The target is a predicted CoA-binding protein from Bacillaceae.

Target sequence: MVKHNSDQIKKLFTNTKTIAVVGLSDNPNRISYQVSRVMQSAGFKIIPVNPNIESALDEPAYATLYDIPESIEIVNVFRKSIFLKDIARATYNIGCPVLWAQQGVIDEELNCLYNDKLIVIMDTCIKLAYQQIGINRHN

Starting binder sequence: MEETKRLLRAFIEEADRLIAENPGTPKGEALRFIRSALAEILEAAERGEPLSETARRLAAEYRQRFGPRPADEDEQDLVGAIYFFIP

Predicted structure:
Amino acid sequence: MVKHNSDQIKKLFTNTKTIAVVGLSDNPNRISYQVSRVMQSAGFKIIPVNPNIESALDEPAYATLYDIPESIEIVNVFRKSIFLKDIARATYNIGCPVLWAQQGVIDEELNCLYNDKLIVIMDTCIKLAYQQIGINRHN
Amino acid sequence: MEETKRLLRAFIEEADRLIAENPGTPKGEALRFIRSALAEILEAAERGEPLSETARRLAAEYRQRFGPRPADEDEQDLVGAIYFFIP
């Protein structure tokens, strides 16, 4: 797993407006919802990607990454590791520069496959990473 | 802190539901560990104690015992609840 230093992570978040969340649940008792709610409260626009829901966090949901009608700076993943290669391909194809997979979501081949093509972060909670670097997006 | 306790209780309720669906299986064993971990974090919250060191220790114990990849997305979600309380 390729590690990113805190300056790289801080710059990544500074350059981010919109996060597409693959596997975002509309159930407030699920961690995908609560993590995404914290990121939304921090000022990021959250786009749910989940074919099984109509909306989450007051945002309309899309069935796939390809359905999103706007630019995305981070694709955040709450899905099993076996789907990660397909999600990485979609992330690259839509022109999104960052793939960010949560704890327990790992594919050892991705860094090699997407070297120079995507910034790949895995096995890492986006909320914890954001909170640890101390960026204040809202007053 | 009342929102933190409310979330912990909700996560424990979800764990209890999944445990009832998975009695005596390897998934059930992992879920019972997670439930116990969340209960320990809730106890610390009820005492007004910082949660991060307790949550970090319990997350590490989960990984040591059950590995880095949860068996399915329900277990993945609940393990994430332990990490949620690390600032």
């Amino acid at each position: 797993m390729v590690k990113h230093n805190s300056d790289q992570i801080k710059k990544l978040f500074t350059n981010t407006k919109t996060i597409a969340v693959v596997g975002l649940s509309d159930n407030p008792n699920r961690i995908s919802y609560q993590v995404s709610r914290v990121m939304q409260s921090a000022g990021f626009k959250i786009i749910p990607v989940n074919p099984n829901i109509e909306s989450a966090l007051d945002e309309p949901a899309y069935a796939t990454l390809y359905d999103i009608p706007e630019s995305i700076e981070i694709v955040n993943v709450f899905r099993k590791s076996i789907f990660l290669k397909d999600i990485a391909r979609a992330t690259y194809n839509i022109g999104c520069p960052v793939l960010w997979a949560q704890q327990g979501v790992i594919d050892e081949e991705l860094n090699c496959l997407y070297n120079d093509k995507l910034i790949v972060i895995m096995d890492t909670c986006i909320k914890l990473a954001y909170q640890q670097i101390g960026i204040n997006r809202h007053n | 802190m009342e929102e933190t306790k409310r979330l912990l209780r909700a996560f424990i309720e979800e764990a209890d539901r999944l445990i009832a669906e998975n009695p005596g299986t390897p998934k059930g064993e992992a879920l019972r560990f997670i439930r116990s971990a969340l209960a320990e974090i809730l106890e610390a919250a009820e005492r007004g104690e910082p949660l991060s060191e307790t949550a970090r220790r319990l997350a590490a114990e989960y990984r040591q015992r059950f590995g880095p990849r949860p068996a399915d997305e329900d277990e993945q979600d609940l393990v994430g609840a332990i990490y949620f309380f690390i600032p």

All structures and outcomes here are computed predictions, and none has been measured.

Do the binder edits E73→Q and A81→F, both in helix 4, bring about stronger predicted binding than the starting design's?

Result: No, predicted binding weakens. Q73 loses the salt bridge to target R79. F81 presses against target N29, R30 and I31, while binder D74 loses its salt bridge to R30. The ring may crowd this loop, but either edit could be responsible.

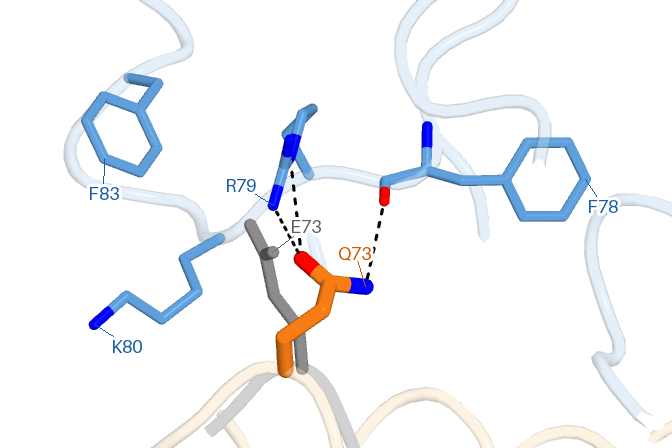
Binder E73→Q near target F78, R79 and K80, with the old side chain gray, the new one orange and target residues blue. The close-ups each come from a single predicted structure, whose polar contacts are dashed; the description keeps to bonds found in a majority of the models.

Might the mutant with D77→W and Y83→E in helix 4 be expected to bind more poorly?

Result: Yes, far poorer binding is expected, and no reliable pose emerges. D77 paired with target R30 and hydrogen-bonded to the backbone of I31 and S32, while Y83 lay against target Q103. Tryptophan may be too bulky for that small polar site.

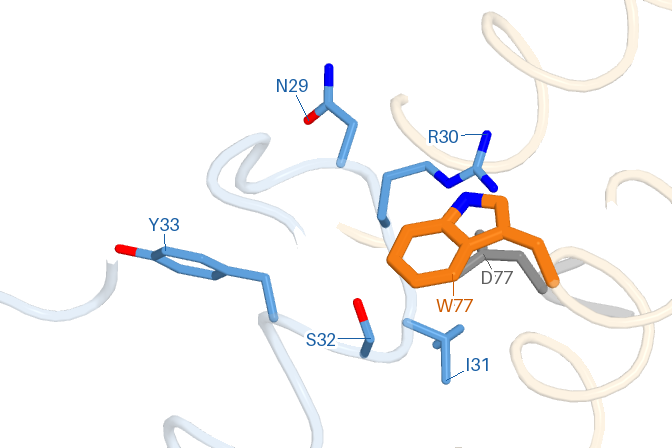
Binder D77→W, overlaid on the earlier pose, near target R30, I31 and S32.

What consequence do R69→Q, in the loop before helix 4, and Q76→L, within that helix, have for predicted binding?

Result: It becomes stronger, and this mutant is now the running best. Position 69 trades a salt bridge with target E108 for a hydrogen bond to S81 and contact with I106. Q76 only grazed the target, whereas L76 rests on its R79, G104 and V105, plausibly burying more nonpolar surface.

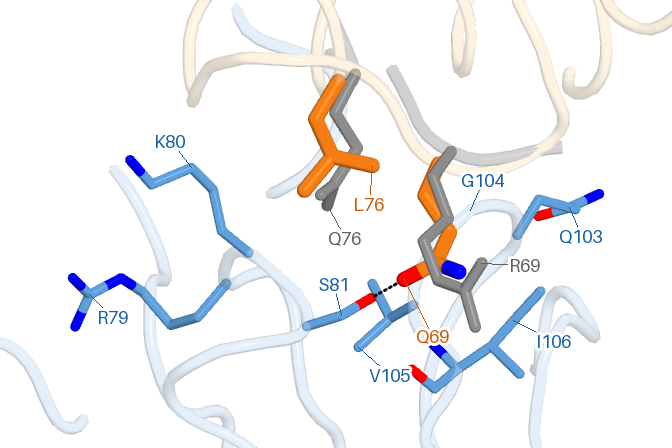
Binder Q76→L and R69→Q near target R79, S81, G104, V105 and I106.

Is modelled complex formation favoured or disfavoured by E73→Q with A81→I?

Result: Neither; it is about the same, so the running best stays. Q73 replaces the salt bridge to target R79 with a hydrogen bond, and I81 meets target I31. The charge at 73 seems dispensable here, which casts suspicion on F81 in the first mutant.

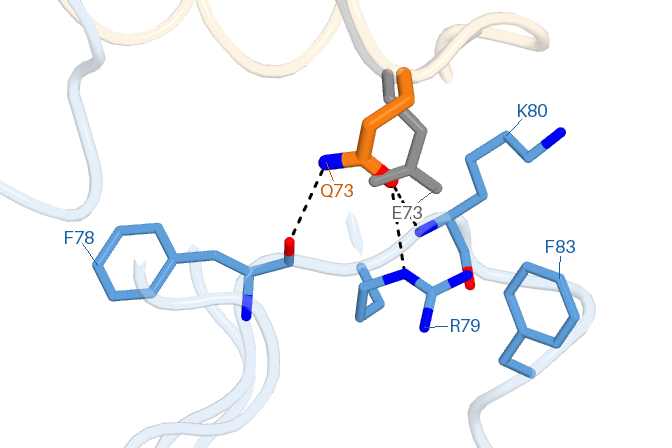
Binder E73→Q near target F78, R79 and K80.

Do E73→P and D77→Q bring about stronger predicted binding than that of the running best?

Result: No, predicted binding weakens. P73 touches target K80 but loses the backbone hydrogen bond there and the bridge to R79. Q77 hydrogen-bonds to target I31 and S32 but cannot form a salt bridge with R30. Proline's lack of polar contacts is a plausible cause.

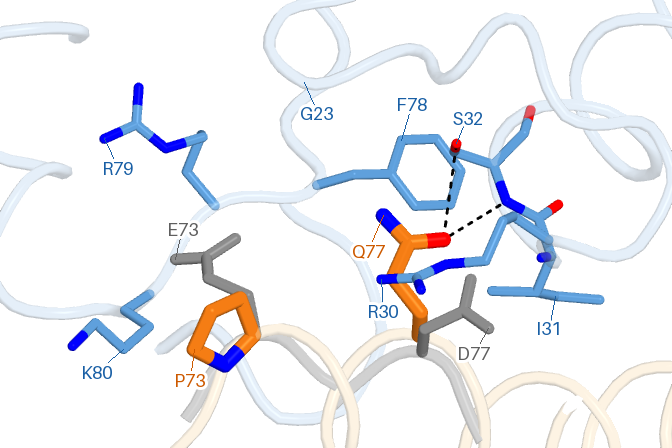
Binder D77→Q and E73→P near target R30, I31, S32, R79 and K80.

Might the mutant with A10→K in helix 1 and F84→E in helix 4 be expected to bind more poorly?

Result: Yes, much poorer binding is expected. Position 10 only brushes target N29 either way. F84 nestled among target I31, Q34, V35, V38 and K127, whereas E84 offers just a salt bridge to K127, probably a poor substitute on this largely nonpolar patch.

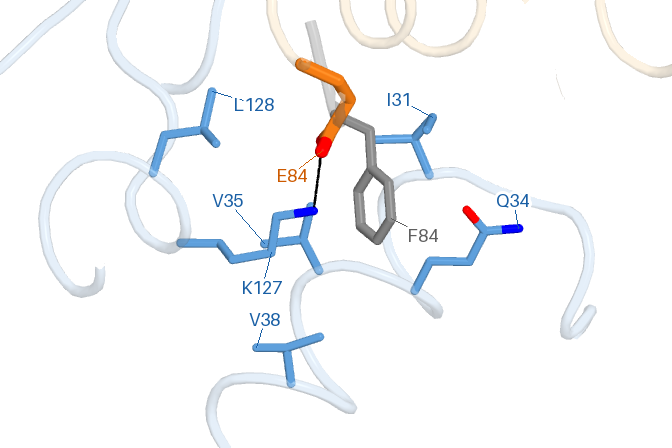
Binder F84→E near target I31, Q34, V35, V38 and K127.

What consequence do E73→Y and G80→F, both in helix 4, have for predicted binding?

Result: It becomes far weaker, with no dependable pose. Tyrosine removes the acid that paired with target R79, and phenylalanine puts a ring where glycine skimmed target I31. Crowding is a reasonable guess.

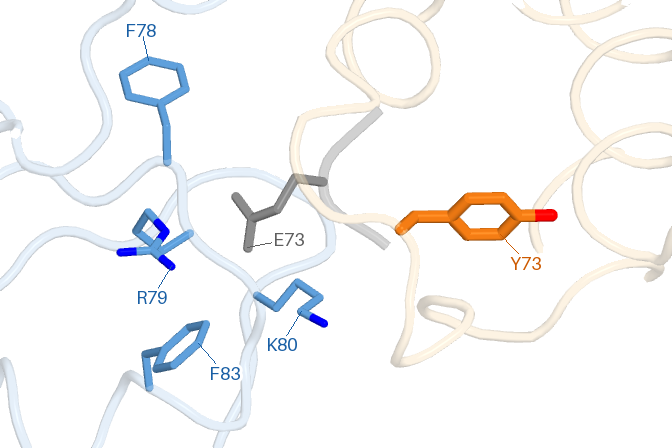
Binder E73→Y, overlaid on the earlier pose, near target R79 and K80.

Is modelled complex formation favoured or disfavoured by the loop edit P68→I with Y83→F?

Result: Neither; it hardly changes, and the running best stays. Position 68 remains at the fringe, near target G104 and I106. F83 lies against target Q103 as tyrosine did, suggesting that the hydroxyl adds little.

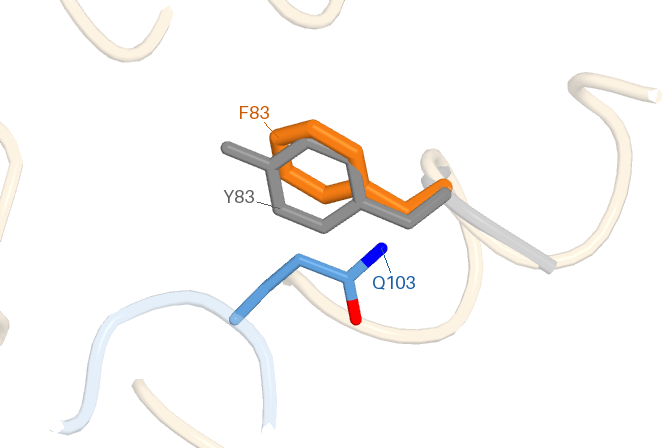
Binder Y83→F beside target Q103.

Do E73→S and A81→E bring about stronger predicted binding?

Result: No, it weakens greatly, and the binder cannot be placed with confidence. Serine may be too short to reach target R79 as glutamate did, and E81 would bring a charge beside the target's nonpolar I31.

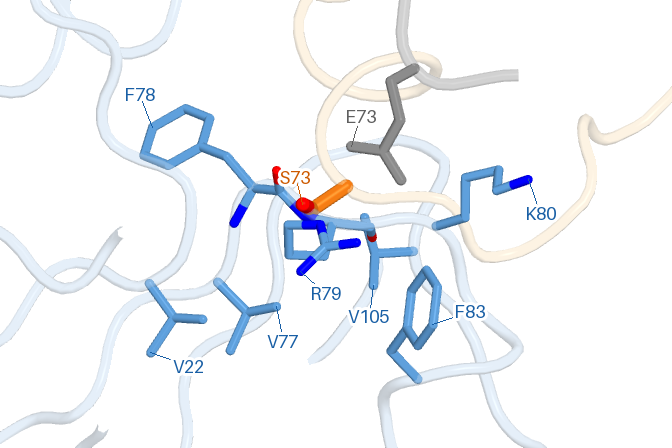
Binder E73→S, overlaid on the earlier pose, near target F78, R79 and K80.

Might the mutant with E73→K and D74→H in helix 4 be expected to bind more poorly?

Result: Yes, poorer binding is expected. The salt bridges to target R79 and R30 both vanish, leaving only glancing contacts with K80 and R30. These basic loops probably suit acids better, and may repel lysine.

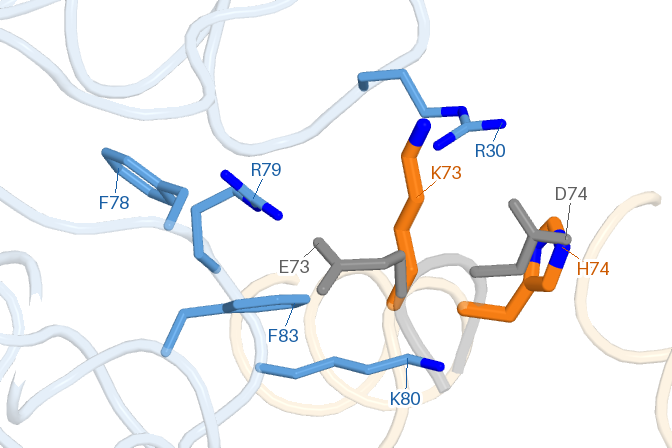
Binder E73→K and D74→H near target R30, R79 and K80.

What consequence do L7→I in helix 1 and F84→Y have for predicted binding?

Result: Essentially none, so the running best stays. I7 sits more loosely against target Q34. Y84 loses touch with target V38 but keeps I31, Q34, V35 and K127, so either aromatic ring appears to serve.

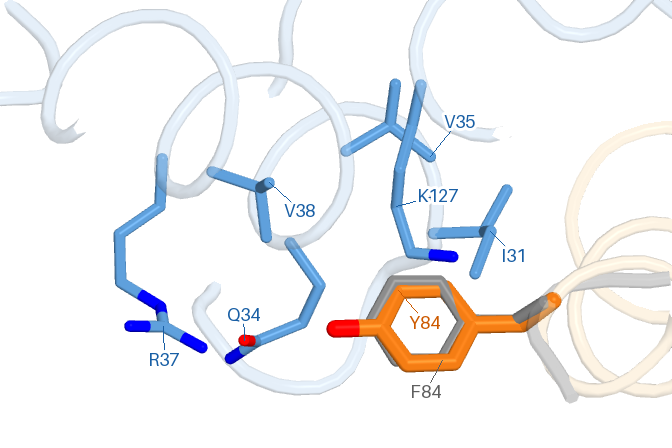
Binder F84→Y near target I31, Q34, V35, V38 and K127.

Is modelled complex formation favoured or disfavoured by P68→A with D77→N?

Result: Favoured, and this mutant becomes the running best. A68 stays peripheral. N77 gives up the salt bridge to target R30 but still lies against it and hydrogen-bonds to the I31 backbone. In helix 1, binder A10 and F11 gain contact with target N29 and R30, while E14 loses its bridge to R30. A neutral amide may be easier to bury than an acid, though neither edit is tested alone.

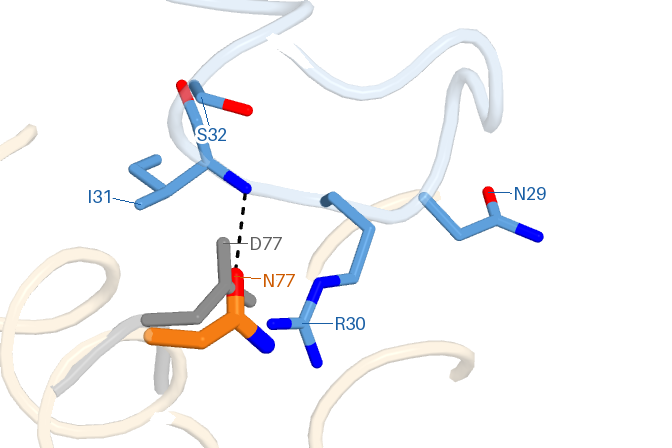
Binder D77→N near target N29, R30, I31 and S32.

Do the loop edit P70→K and A81→V bring about stronger predicted binding?

Result: No, it weakens sharply. P70 rested on target G104, whereas K70 merely grazes I106, and binder Q69 and D74 lose their links to target S81 and R30. V81, like alanine, scarcely meets target I31. Since isoleucine was tolerated at 81, losing the loop's rigid proline seems the likelier cause.

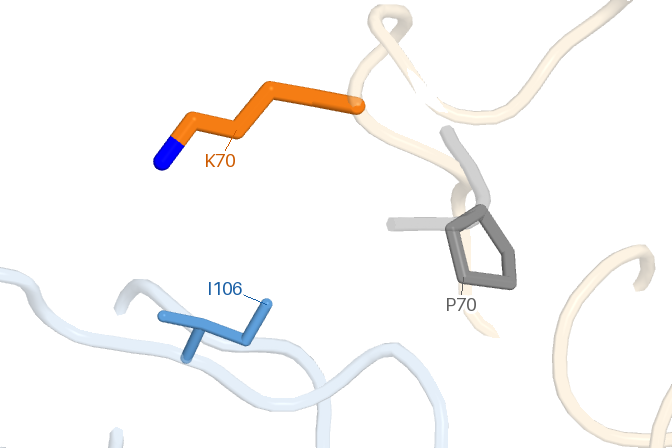
Binder P70→K near target I106, with the old binder overlaid on the new pose.

Might the mutant with A81→G and, near the binder's C-terminus, I86→M be expected to bind more poorly?

Result: No; it is predicted to bind better and becomes the running best. G81 only brushes target I31, and M86 lightly touches target Q103 as well as L128. These faint contacts do not explain the gain.

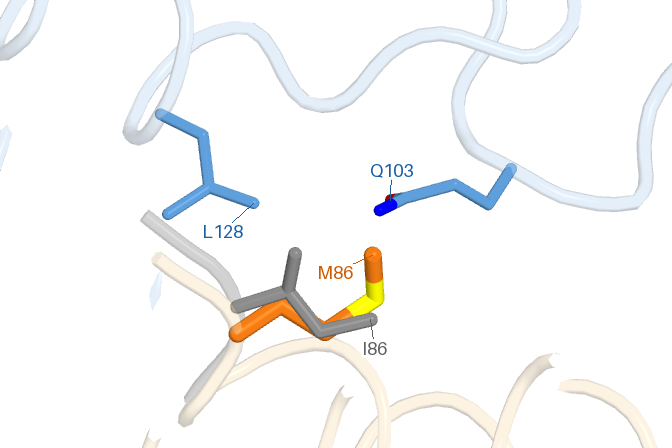
Binder I86→M near target Q103 and L128.

What consequence do Q69→D and F84→L have for predicted binding?

Result: It becomes weaker. D69 keeps the hydrogen bond to target S81 but loses I106. L84 holds target I31 and K127 but loses Q34, V35 and the backbone hydrogen bond to K127. Both edits shed packing, so both may contribute.

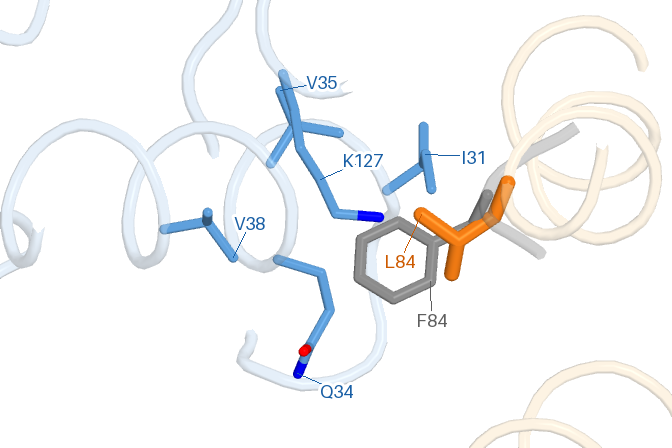
Binder F84→L near target I31, Q34, V35 and K127.

Is modelled complex formation favoured or disfavoured by L76→N with N77→D?

Result: Strongly disfavoured. D77 regains its salt bridge to target R30, but N76 exchanges leucine's packing on target R79, G104 and V105 for a hydrogen bond to the Q103 backbone. Binder P70 also lifts off target G104. As D77 served in earlier running bests, losing leucine is probably the larger cost.

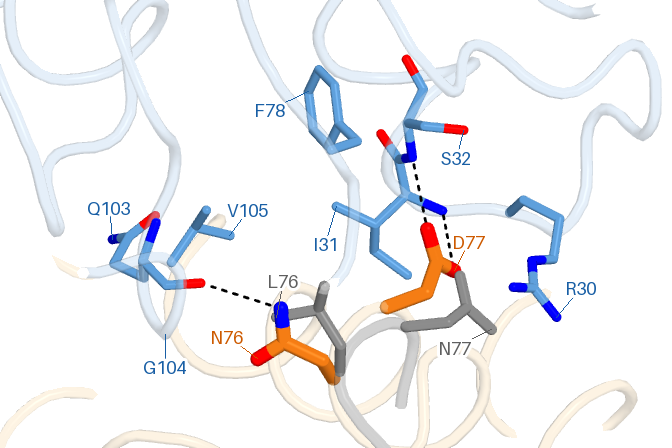
Binder L76→N and N77→D near target R30, I31, Q103, G104 and V105.

Do G80→A and M86→I bring about stronger predicted binding?

Result: No, it weakens greatly. A80 now presses on target I31, while I86 loses the light touch on target Q103. Earlier running bests carried I86, which suggests that even a methyl group at 80 is too much.

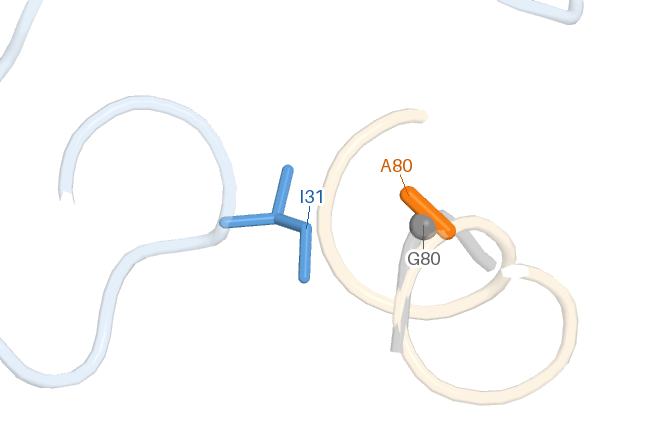
Binder G80→A beside target I31.

Might the mutant with Y83→E and F84→A be expected to bind more poorly?

Result: Yes, poorer binding is expected. E83 still lies against target Q103 and adds a backbone hydrogen bond, but A84 hardly reaches target I31 and K127. Uncovering the patch beneath the ring is the probable cause.

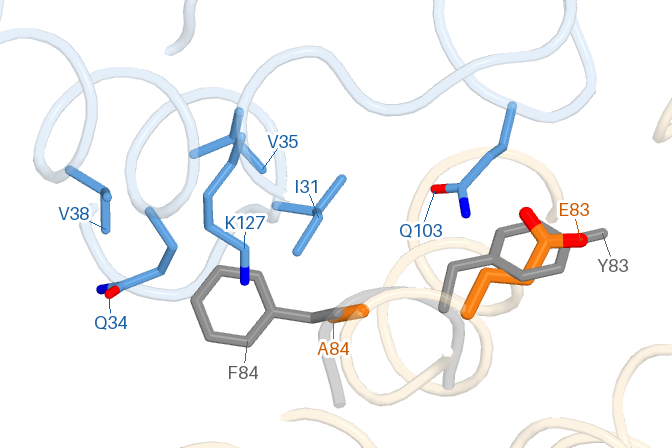
Binder F84→A and Y83→E near target I31, Q34, V35, Q103 and K127.

The best design overall carries P68→A, R69→Q, Q76→L, D77→N, A81→G and I86→M. It has a confidently modelled interface and is predicted to bind far better than the start.

Final binder sequence: MEETKRLLRAFIEEADRLIAENPGTPKGEALRFIRSALAEILEAAERGEPLSETARRLAAEYRQRFGAQPADEDELNLVGGIYFFMP

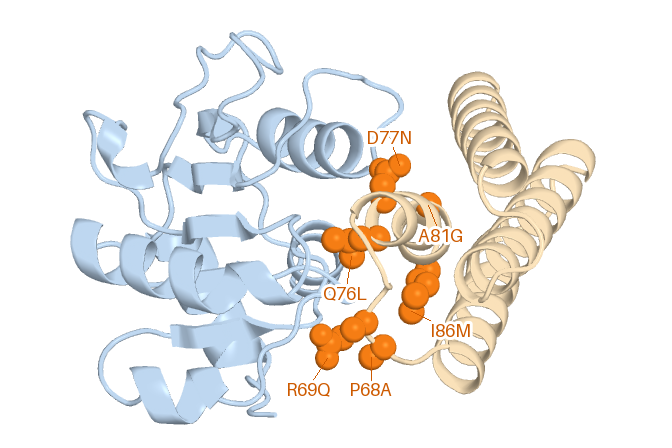
The final complex, with the target pale blue, the binder pale orange and side chains that differ from the start as orange spheres.

Because the edits come in pairs, preferences at single positions are inferences. The predictions favour an interface carried by binder helix 4 and the loop before it. They favour an aromatic ring at 84 over target I31, Q34, V35 and K127, another at 83 against Q103, and leucine at 76 on R79, G104 and V105. In the binder's loop, Q69 meets target S81 and I106, and P70 rests on G104.

Facing the target's basic loops, the predictions favour glutamate or glutamine at binder position 73 for R79 and K80, aspartate at 74 for R30, and asparagine at 77 for the I31 backbone. Glycine at 80, and possibly at 81, leaves room for target I31.

The predictions disfavour any side chain at 80, bulky rings at 77 or 81, lysine at 70 or 73, and trading the packing at 76 or 84 for a lone polar contact.